Biochemist: The target is a short-chain dehydrogenase from Bradyrhizobium.

Target sequence: MRSVLITGANRGIGLALARQYATEGARIFACCRDPDGADKLRELTASSGGRLQMVQLDVADERSIASLKSTVGDQPIDILINNAGISGLSADRIEAAGYIATMRVNALAPMLVAQTLRENLTNSTEKKLVAITSIMGSISTAGGGKYAYRASKAALNNGMRGLSRDWARDGILVALLNPGWVQTEMVSGQTAYISAEECARGLIQQIAALTPATSGVFQDYRGVRIRW

Starting minibinder: SAEIDRQIAALKRRYAATMAELTRLQHETIDILAEPGEDDNIRKAAEIKRKTGLTAEQYLGKLVDEFDNAEDRFEAQLKQLEEERAQ

Structure prediction before any mutation:
């Protein structure tokens, strides 16, 4: 049975990923900060025949990340998806605490989660480490504003690229995936751009297609290469 | 009120149309940059430069910025209309 761990699984892309993998029969560790408030994820758990386990995980908290090892134990993790993230402050003024908080959640936490579960990845069949990143982390197309967010996604790209090189000897493959501009609930029912479900299907296709040649390559959910 | 509800619906339609076009242009420009030596993409990049004065990379950056700005403007406009409806 395929085992998948997803951070930020309670809403948006993370929830859509959890639903699709559940449909495919996977065992799922669905991580979120507040399981008691995650009604949609709880509903999915109830309909998944015991294959989905909700896990409390605060990616801003190193002790919470470390506790994943106790929760998962020695179980193989075929696909580890770092999806949890924050947009940070939108103000033009750079505020130091907010900047660091954004870097901690978006850039540091995925590295710590990957490190904590490295053996679980190595002992799995698929050995896939996934980071949900953003085209806003592309330095070559960098615009202005959103300094902390843009920096955090660039740092995530660089860190995961490094893991793709260093962990290749363990057979671990790393996907860096831009999900695109997923429509919000405020515009649900409009057909203008991608839904969370369409995004998740594309992401899953790219995760399934991951090879040593595409490990550490920055791509969008359609599999098209994005420049750094 | 019914008028405010119609305004919200119209705003959502305009926003969806804007974001669809920006998404299409972003995908097209990403595709150009993924294989920049391909003959069709060389021609498309030259057309971007002719129409906008920008390289494909600069144009993609502009589209990403325009998408983000449009989203912010929509959220502010929607919030204002919802506050008016609540009054």

Structural biologist: Every structure here is a computed model of binder and target together, and every binding outcome is a prediction from such models, not a measurement.

Biochemist: How does the binder mutation Y15K fare?

Structural biologist: Y15, in the binder's first helix, rests against target V187. The mutant is predicted to bind more weakly than the starting design, and it cannot be placed reliably on the target. A charged, flexible lysine is probably a poor substitute for an aromatic ring beside a hydrophobic valine.

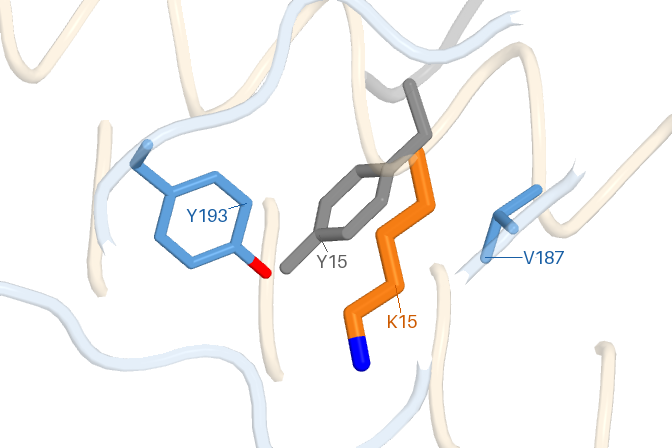
Y15K near target V187 and Y193, with the old side chain in gray, the new one in orange and target residues in blue. These views use one predicted model apiece and draw its polar contacts as dashes; some don't hold up in repeat predictions, and the text doesn't count them.

Biochemist: What about L33I, farther along that helix?

Structural biologist: L33 just grazes target R227. Predicted binding is reduced, so leucine stays. There is no dependable model of the new contacts, and so light a touch explains little, though isoleucine's branching next to the backbone may fit this spot less well.

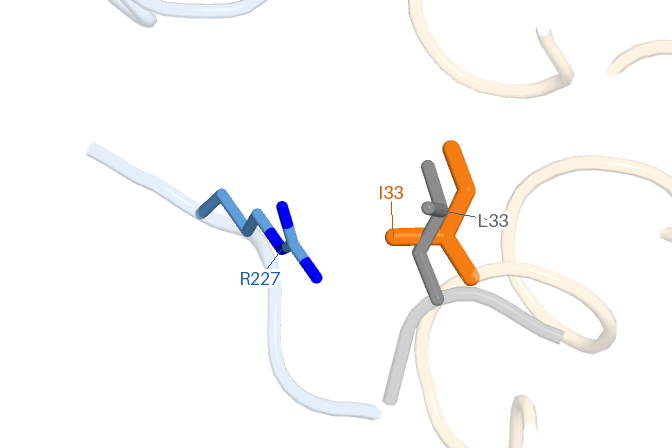
L33I beside target R227.

Biochemist: And V64W, in the third helix?

Structural biologist: V64 nestles against target M136 and W181. This mutant comes out far behind in the prediction, with no trustworthy bound arrangement. Tryptophan is hydrophobic too, but is probably much too large for the space valine occupies.

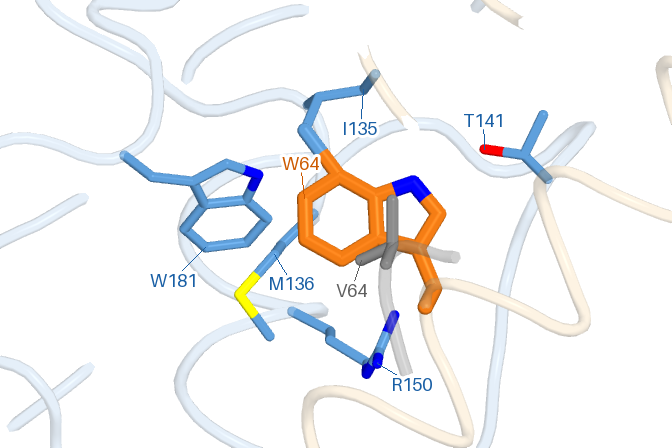
V64W among target I135, M136, T141, R150 and W181.

Biochemist: What happens with D68S?

Structural biologist: D68, also in the third helix, forms a salt bridge with target K146. The mutant is predicted to bind more tightly and becomes the best design so far. Serine only brushes K146, so the contacts don't explain the gain. Perhaps the bridge does not repay the cost of stripping water from the aspartate.

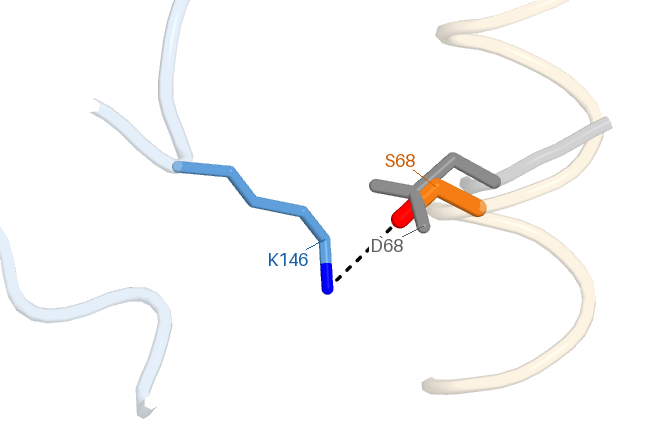
D68S beside target K146.

Biochemist: With S68 carried forward, what does A16F do?

Structural biologist: A16, in the first helix, lies against target Q190. Predicted binding is essentially unchanged, and alanine stays. The phenylalanine reaches target W181, V187 and T191, but the cost of accommodating its ring may cancel the benefit of that packing.

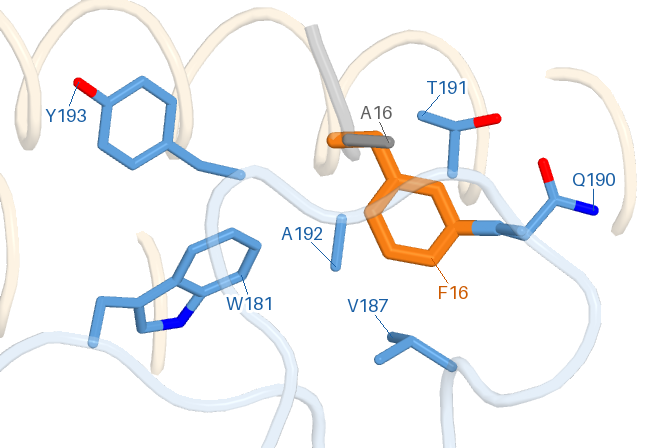
A16F with target W181, V187, Q190, T191 and Y193.

Biochemist: How about E75W?

Structural biologist: E75, in the third helix, makes glancing contact with target M186. The mutant comes out about level in the prediction and is not kept. Tryptophan settles against M186, but binder L78 loses its contact there and binder A16 loses target Q190, which suggests a trade with no net gain.

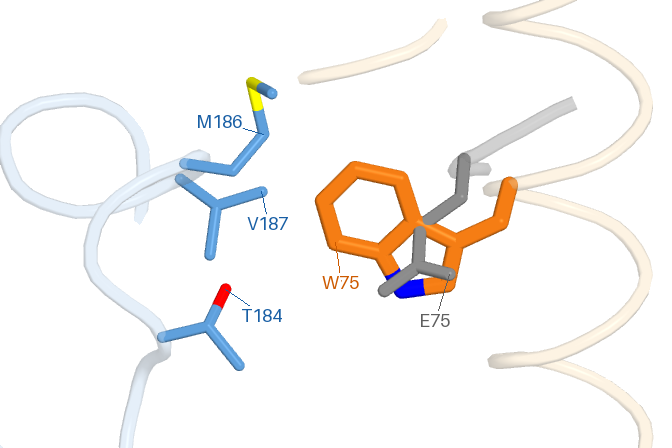
E75W near target T184, M186 and V187.

Biochemist: What does S68G do?

Structural biologist: S68 has only its light contact with target K146. The modelled interface deteriorates, so serine is retained. Glycine makes no lasting contact with the target, and its backbone flexibility probably makes the third helix less stable.

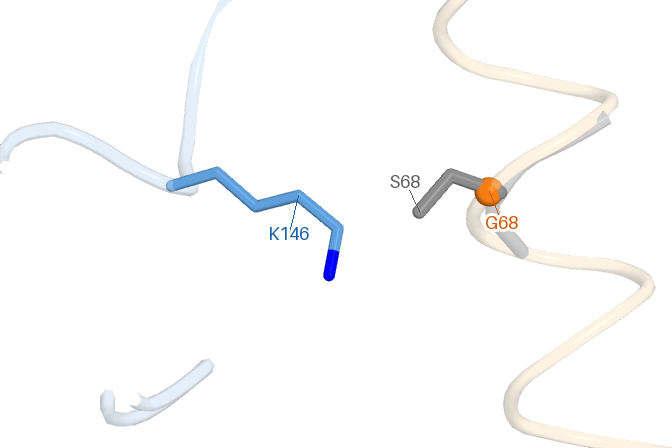
S68G beside target K146.

Biochemist: And G61H?

Structural biologist: G61, in the third helix, sits just within reach of target T141. The mutant is predicted to bind much more weakly, and its position on the target is uncertain. The helix probably passes so close to this target loop that a histidine ring has no room.

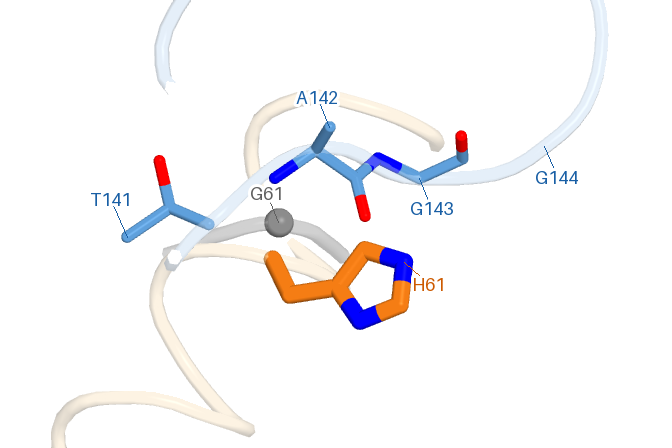
G61H beside target T141, A142, G143 and G144.

Biochemist: Where does E75Q land?

Structural biologist: E75 skims target M186 in the best design so far. Predicted binding hardly changes, so glutamate stays. Glutamine finds no steady partner on the target. Together with the tryptophan result, this suggests that neither charge nor size matters much at this position.

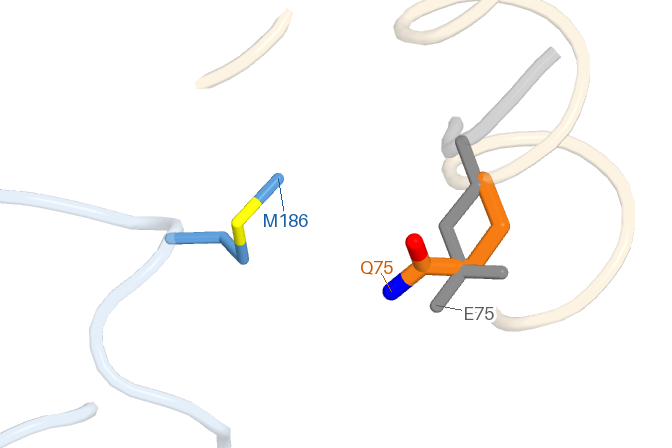
E75Q near target M186.

Biochemist: What about D31K?

Structural biologist: D31, in the first helix, makes a salt bridge with target R222. Predicted binding is sharply reduced, and no reliable complex emerges. The likely cause is the charge reversal, which removes the bridge and puts a positive side chain next to a positive arginine.

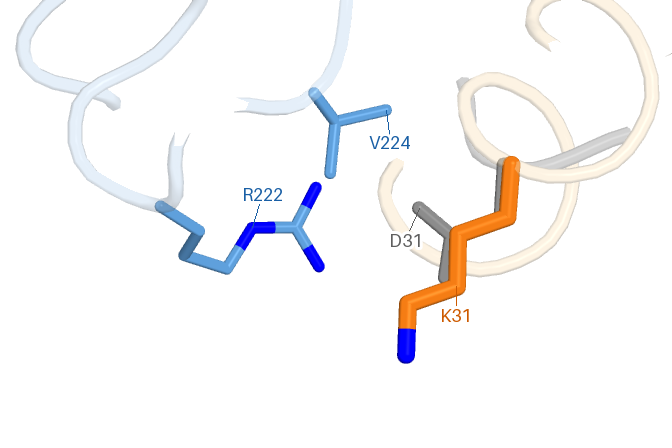
D31K near target R222 and V224.

Biochemist: How does R13S compare?

Structural biologist: R13, in the first helix, has a marginal contact with target Q190. The mutant is predicted to bind about as tightly as the best design so far and is not adopted. Serine keeps a similarly faint contact, so arginine's length and charge seem to contribute little.

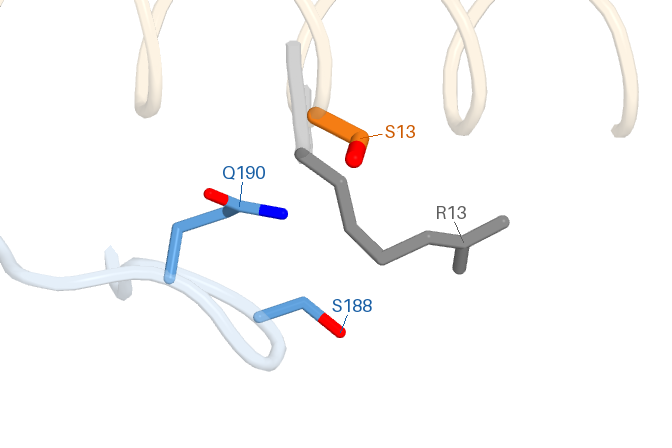
R13S near target S188 and Q190.

Biochemist: And A20I?

Structural biologist: A20, in the first helix, sits against target A192. The modelled interface is neither better nor worse, so alanine remains. Isoleucine grazes target W181, while binder M19 loses its packing against target Y193. The extra bulk appears to rearrange contacts without improving the fit.

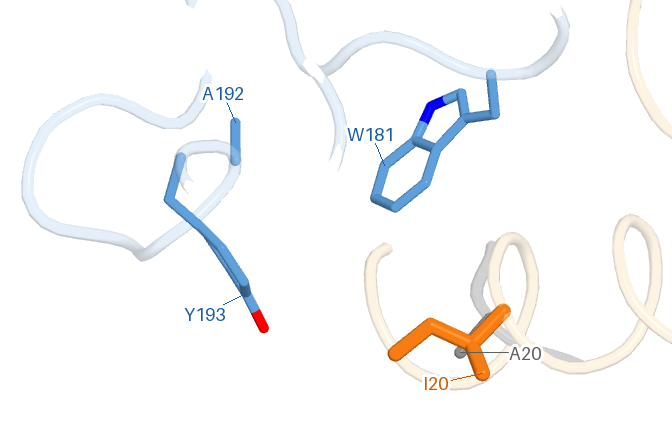
A20I with target W181, A192 and Y193.

Biochemist: What is the effect of L33Q?

Structural biologist: In the best design so far, L33 leans on target R227. Predicted binding stays about the same, and leucine is kept. Glutamine lightly touches target T141 and R227. A flexible polar residue of similar size is tolerated, so hydrophobicity is probably not essential here.

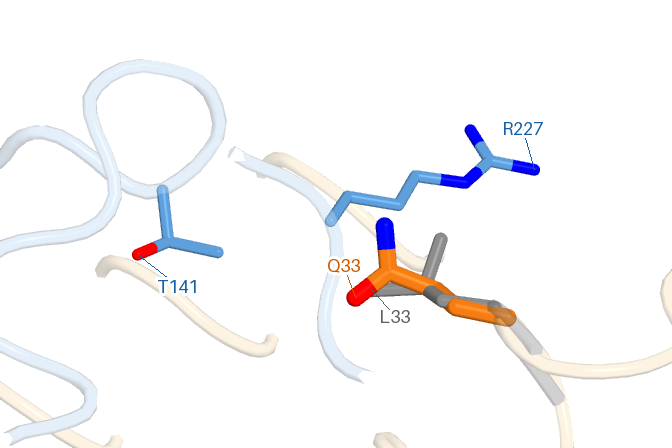
L33Q near target T141 and R227.

Biochemist: And L33Y at the same position?

Structural biologist: It replaces that same leucine lying against target R227. This mutant falls far behind in the prediction. Tyrosine still contacts R227 and adds a hydrogen bond to target S140, so the contacts don't account for the loss. Shape may matter most, with leucine and glutamine fitting where a rigid ring or beta-branched isoleucine fits poorly.

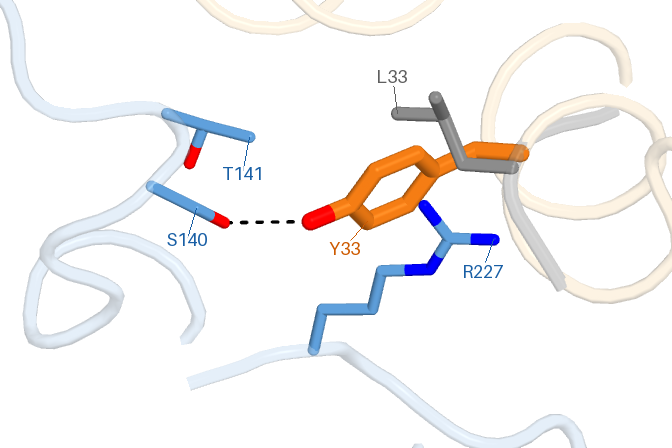
L33Y with target S140, T141 and R227.

Biochemist: How does A16V do?

Structural biologist: A16 again has target Q190 as its partner. The modelled interface improves, making this the best design so far. Valine keeps the Q190 contact and adds target V187. Since phenylalanine also reaches V187 without a benefit, the site probably favors a compact hydrophobic group that fills the gap without crowding it.

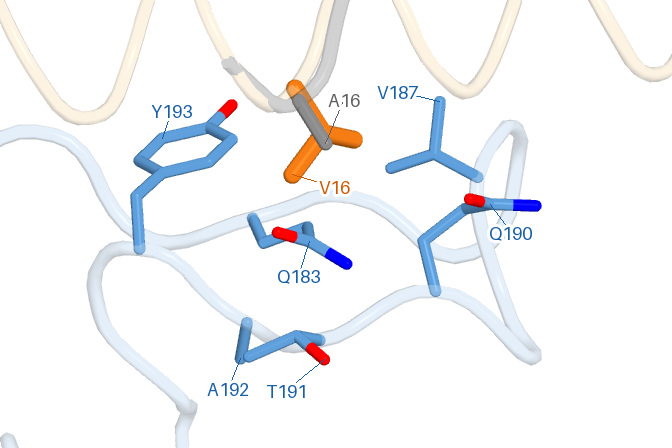
A16V with target Q183, V187, Q190 and Y193.

Biochemist: With V16 and S68 in place, what about D31Y?

Structural biologist: D31 still holds its salt bridge to target R222. The mutant is predicted to bind far more weakly. Tyrosine lies against target V224 instead, and other contacts shift. Binder T23 moves from target I194 to W181, and binder H27 gains a backbone hydrogen bond with R222. Binder F67 and E75 lose target Y193 and M186, respectively. With both lysine and tyrosine doing badly, the negative charge facing R222 looks important.

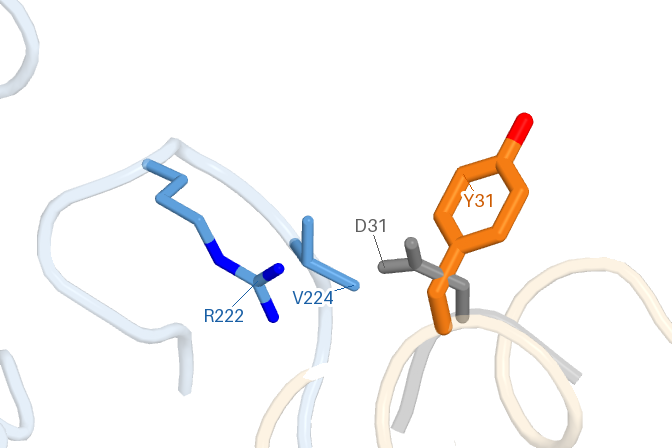
D31Y near target R222 and V224.

Biochemist: What happens when E57D and F67M come together?

Structural biologist: Both are in the third helix. E57 contacts and hydrogen-bonds to target S140 and forms a salt bridge with target R227, while F67 rests on target W181 and Y193. Predicted binding is improved, and this becomes the best design so far.

D57 keeps only the salt bridge, and M67 only the W181 contact. Around that target tryptophan, binder M19 and S68 gain packing and binder E71 gains a hydrogen bond, while binder Q26 loses both its packing and its hydrogen bond. A flexible methionine may let the helices settle differently around the ring, but neither mutation appears alone, so neither can take the credit.

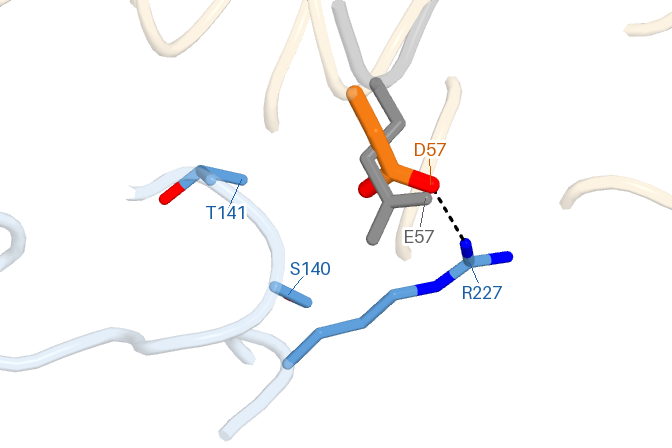
E57D with target S140, T141 and R227.

Biochemist: On that background, how do K12L and A20I fare together?

Structural biologist: In the first helix, K12 hydrogen-bonds to the backbone of target M186 and lies along target Q190, while A20 now just brushes target Y193. Predicted binding is greatly reduced, so neither mutation is kept. L12 has only faint contacts with target M186 and V187, and I20 presses against Y193. Losing lysine's hydrogen bond is a plausible cause, since A20I alone makes little difference. That comparison uses a different background, however, so the blame remains uncertain.

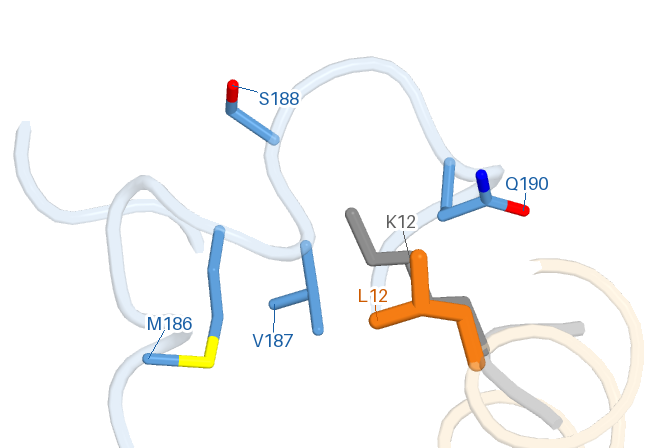
K12L near target M186, V187, S188 and Q190.

Biochemist: Which design is best overall?

Structural biologist: The one carrying A16V, E57D, F67M and D68S, which is predicted to bind much more tightly than the starting design. Its interface is modelled with confidence.

Its sequence is: SAEIDRQIAALKRRYVATMAELTRLQHETIDILAEPGEDDNIRKAAEIKRKTGLTADQYLGKLVDEMSNAEDRFEAQLKQLEEERAQ

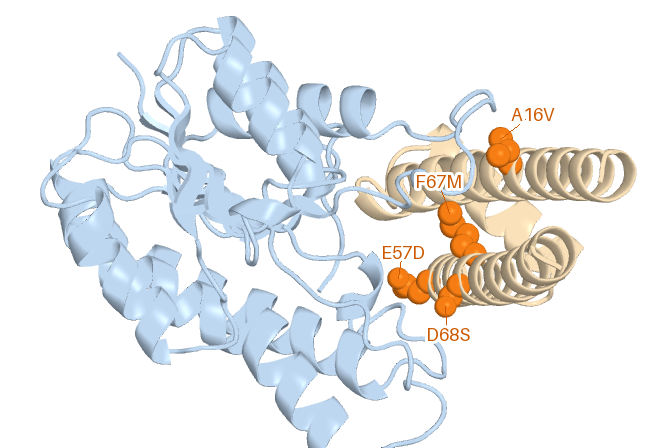
The whole complex, with the target in pale blue, the binder in pale orange and the side chains that differ from the start as orange spheres.

Biochemist: So what does this target want from a binder?

Structural biologist: The predictions favor two helices presenting closely fitted hydrophobic side chains. On the first, aromatic Y15 and compact V16 cover target V187, and V16 and M19 meet target Y193. On the third, the modestly sized V64 fits against target I135 and M136, while F74 and L78 meet target V187 and M186. Target W181 is surrounded by binder M19, M67, S68 and E71. At position 68, small, neutral serine is favored over both aspartate and glycine.

Around this packing, the models place acidic residues opposite the target's basic ones: binder D31 with R222, D57 with R227, D65 with R150 and D72 with K146. The evidence is strongest for D31, while D65 and D72 are supported only by their modelled contacts. Binder K12, with its hydrogen bond to the target backbone, also looks worth keeping.

The predictions disfavor bulky side chains at binder positions 61 and 64, loss of the acid at 31, lysine at 15, and tyrosine or isoleucine at 33. Positions 13 and 75 tolerate the substitutions tried. An extra hydrogen bond or salt bridge does not by itself promise tighter predicted binding, because the side chain making it apparently has to suit the space as well.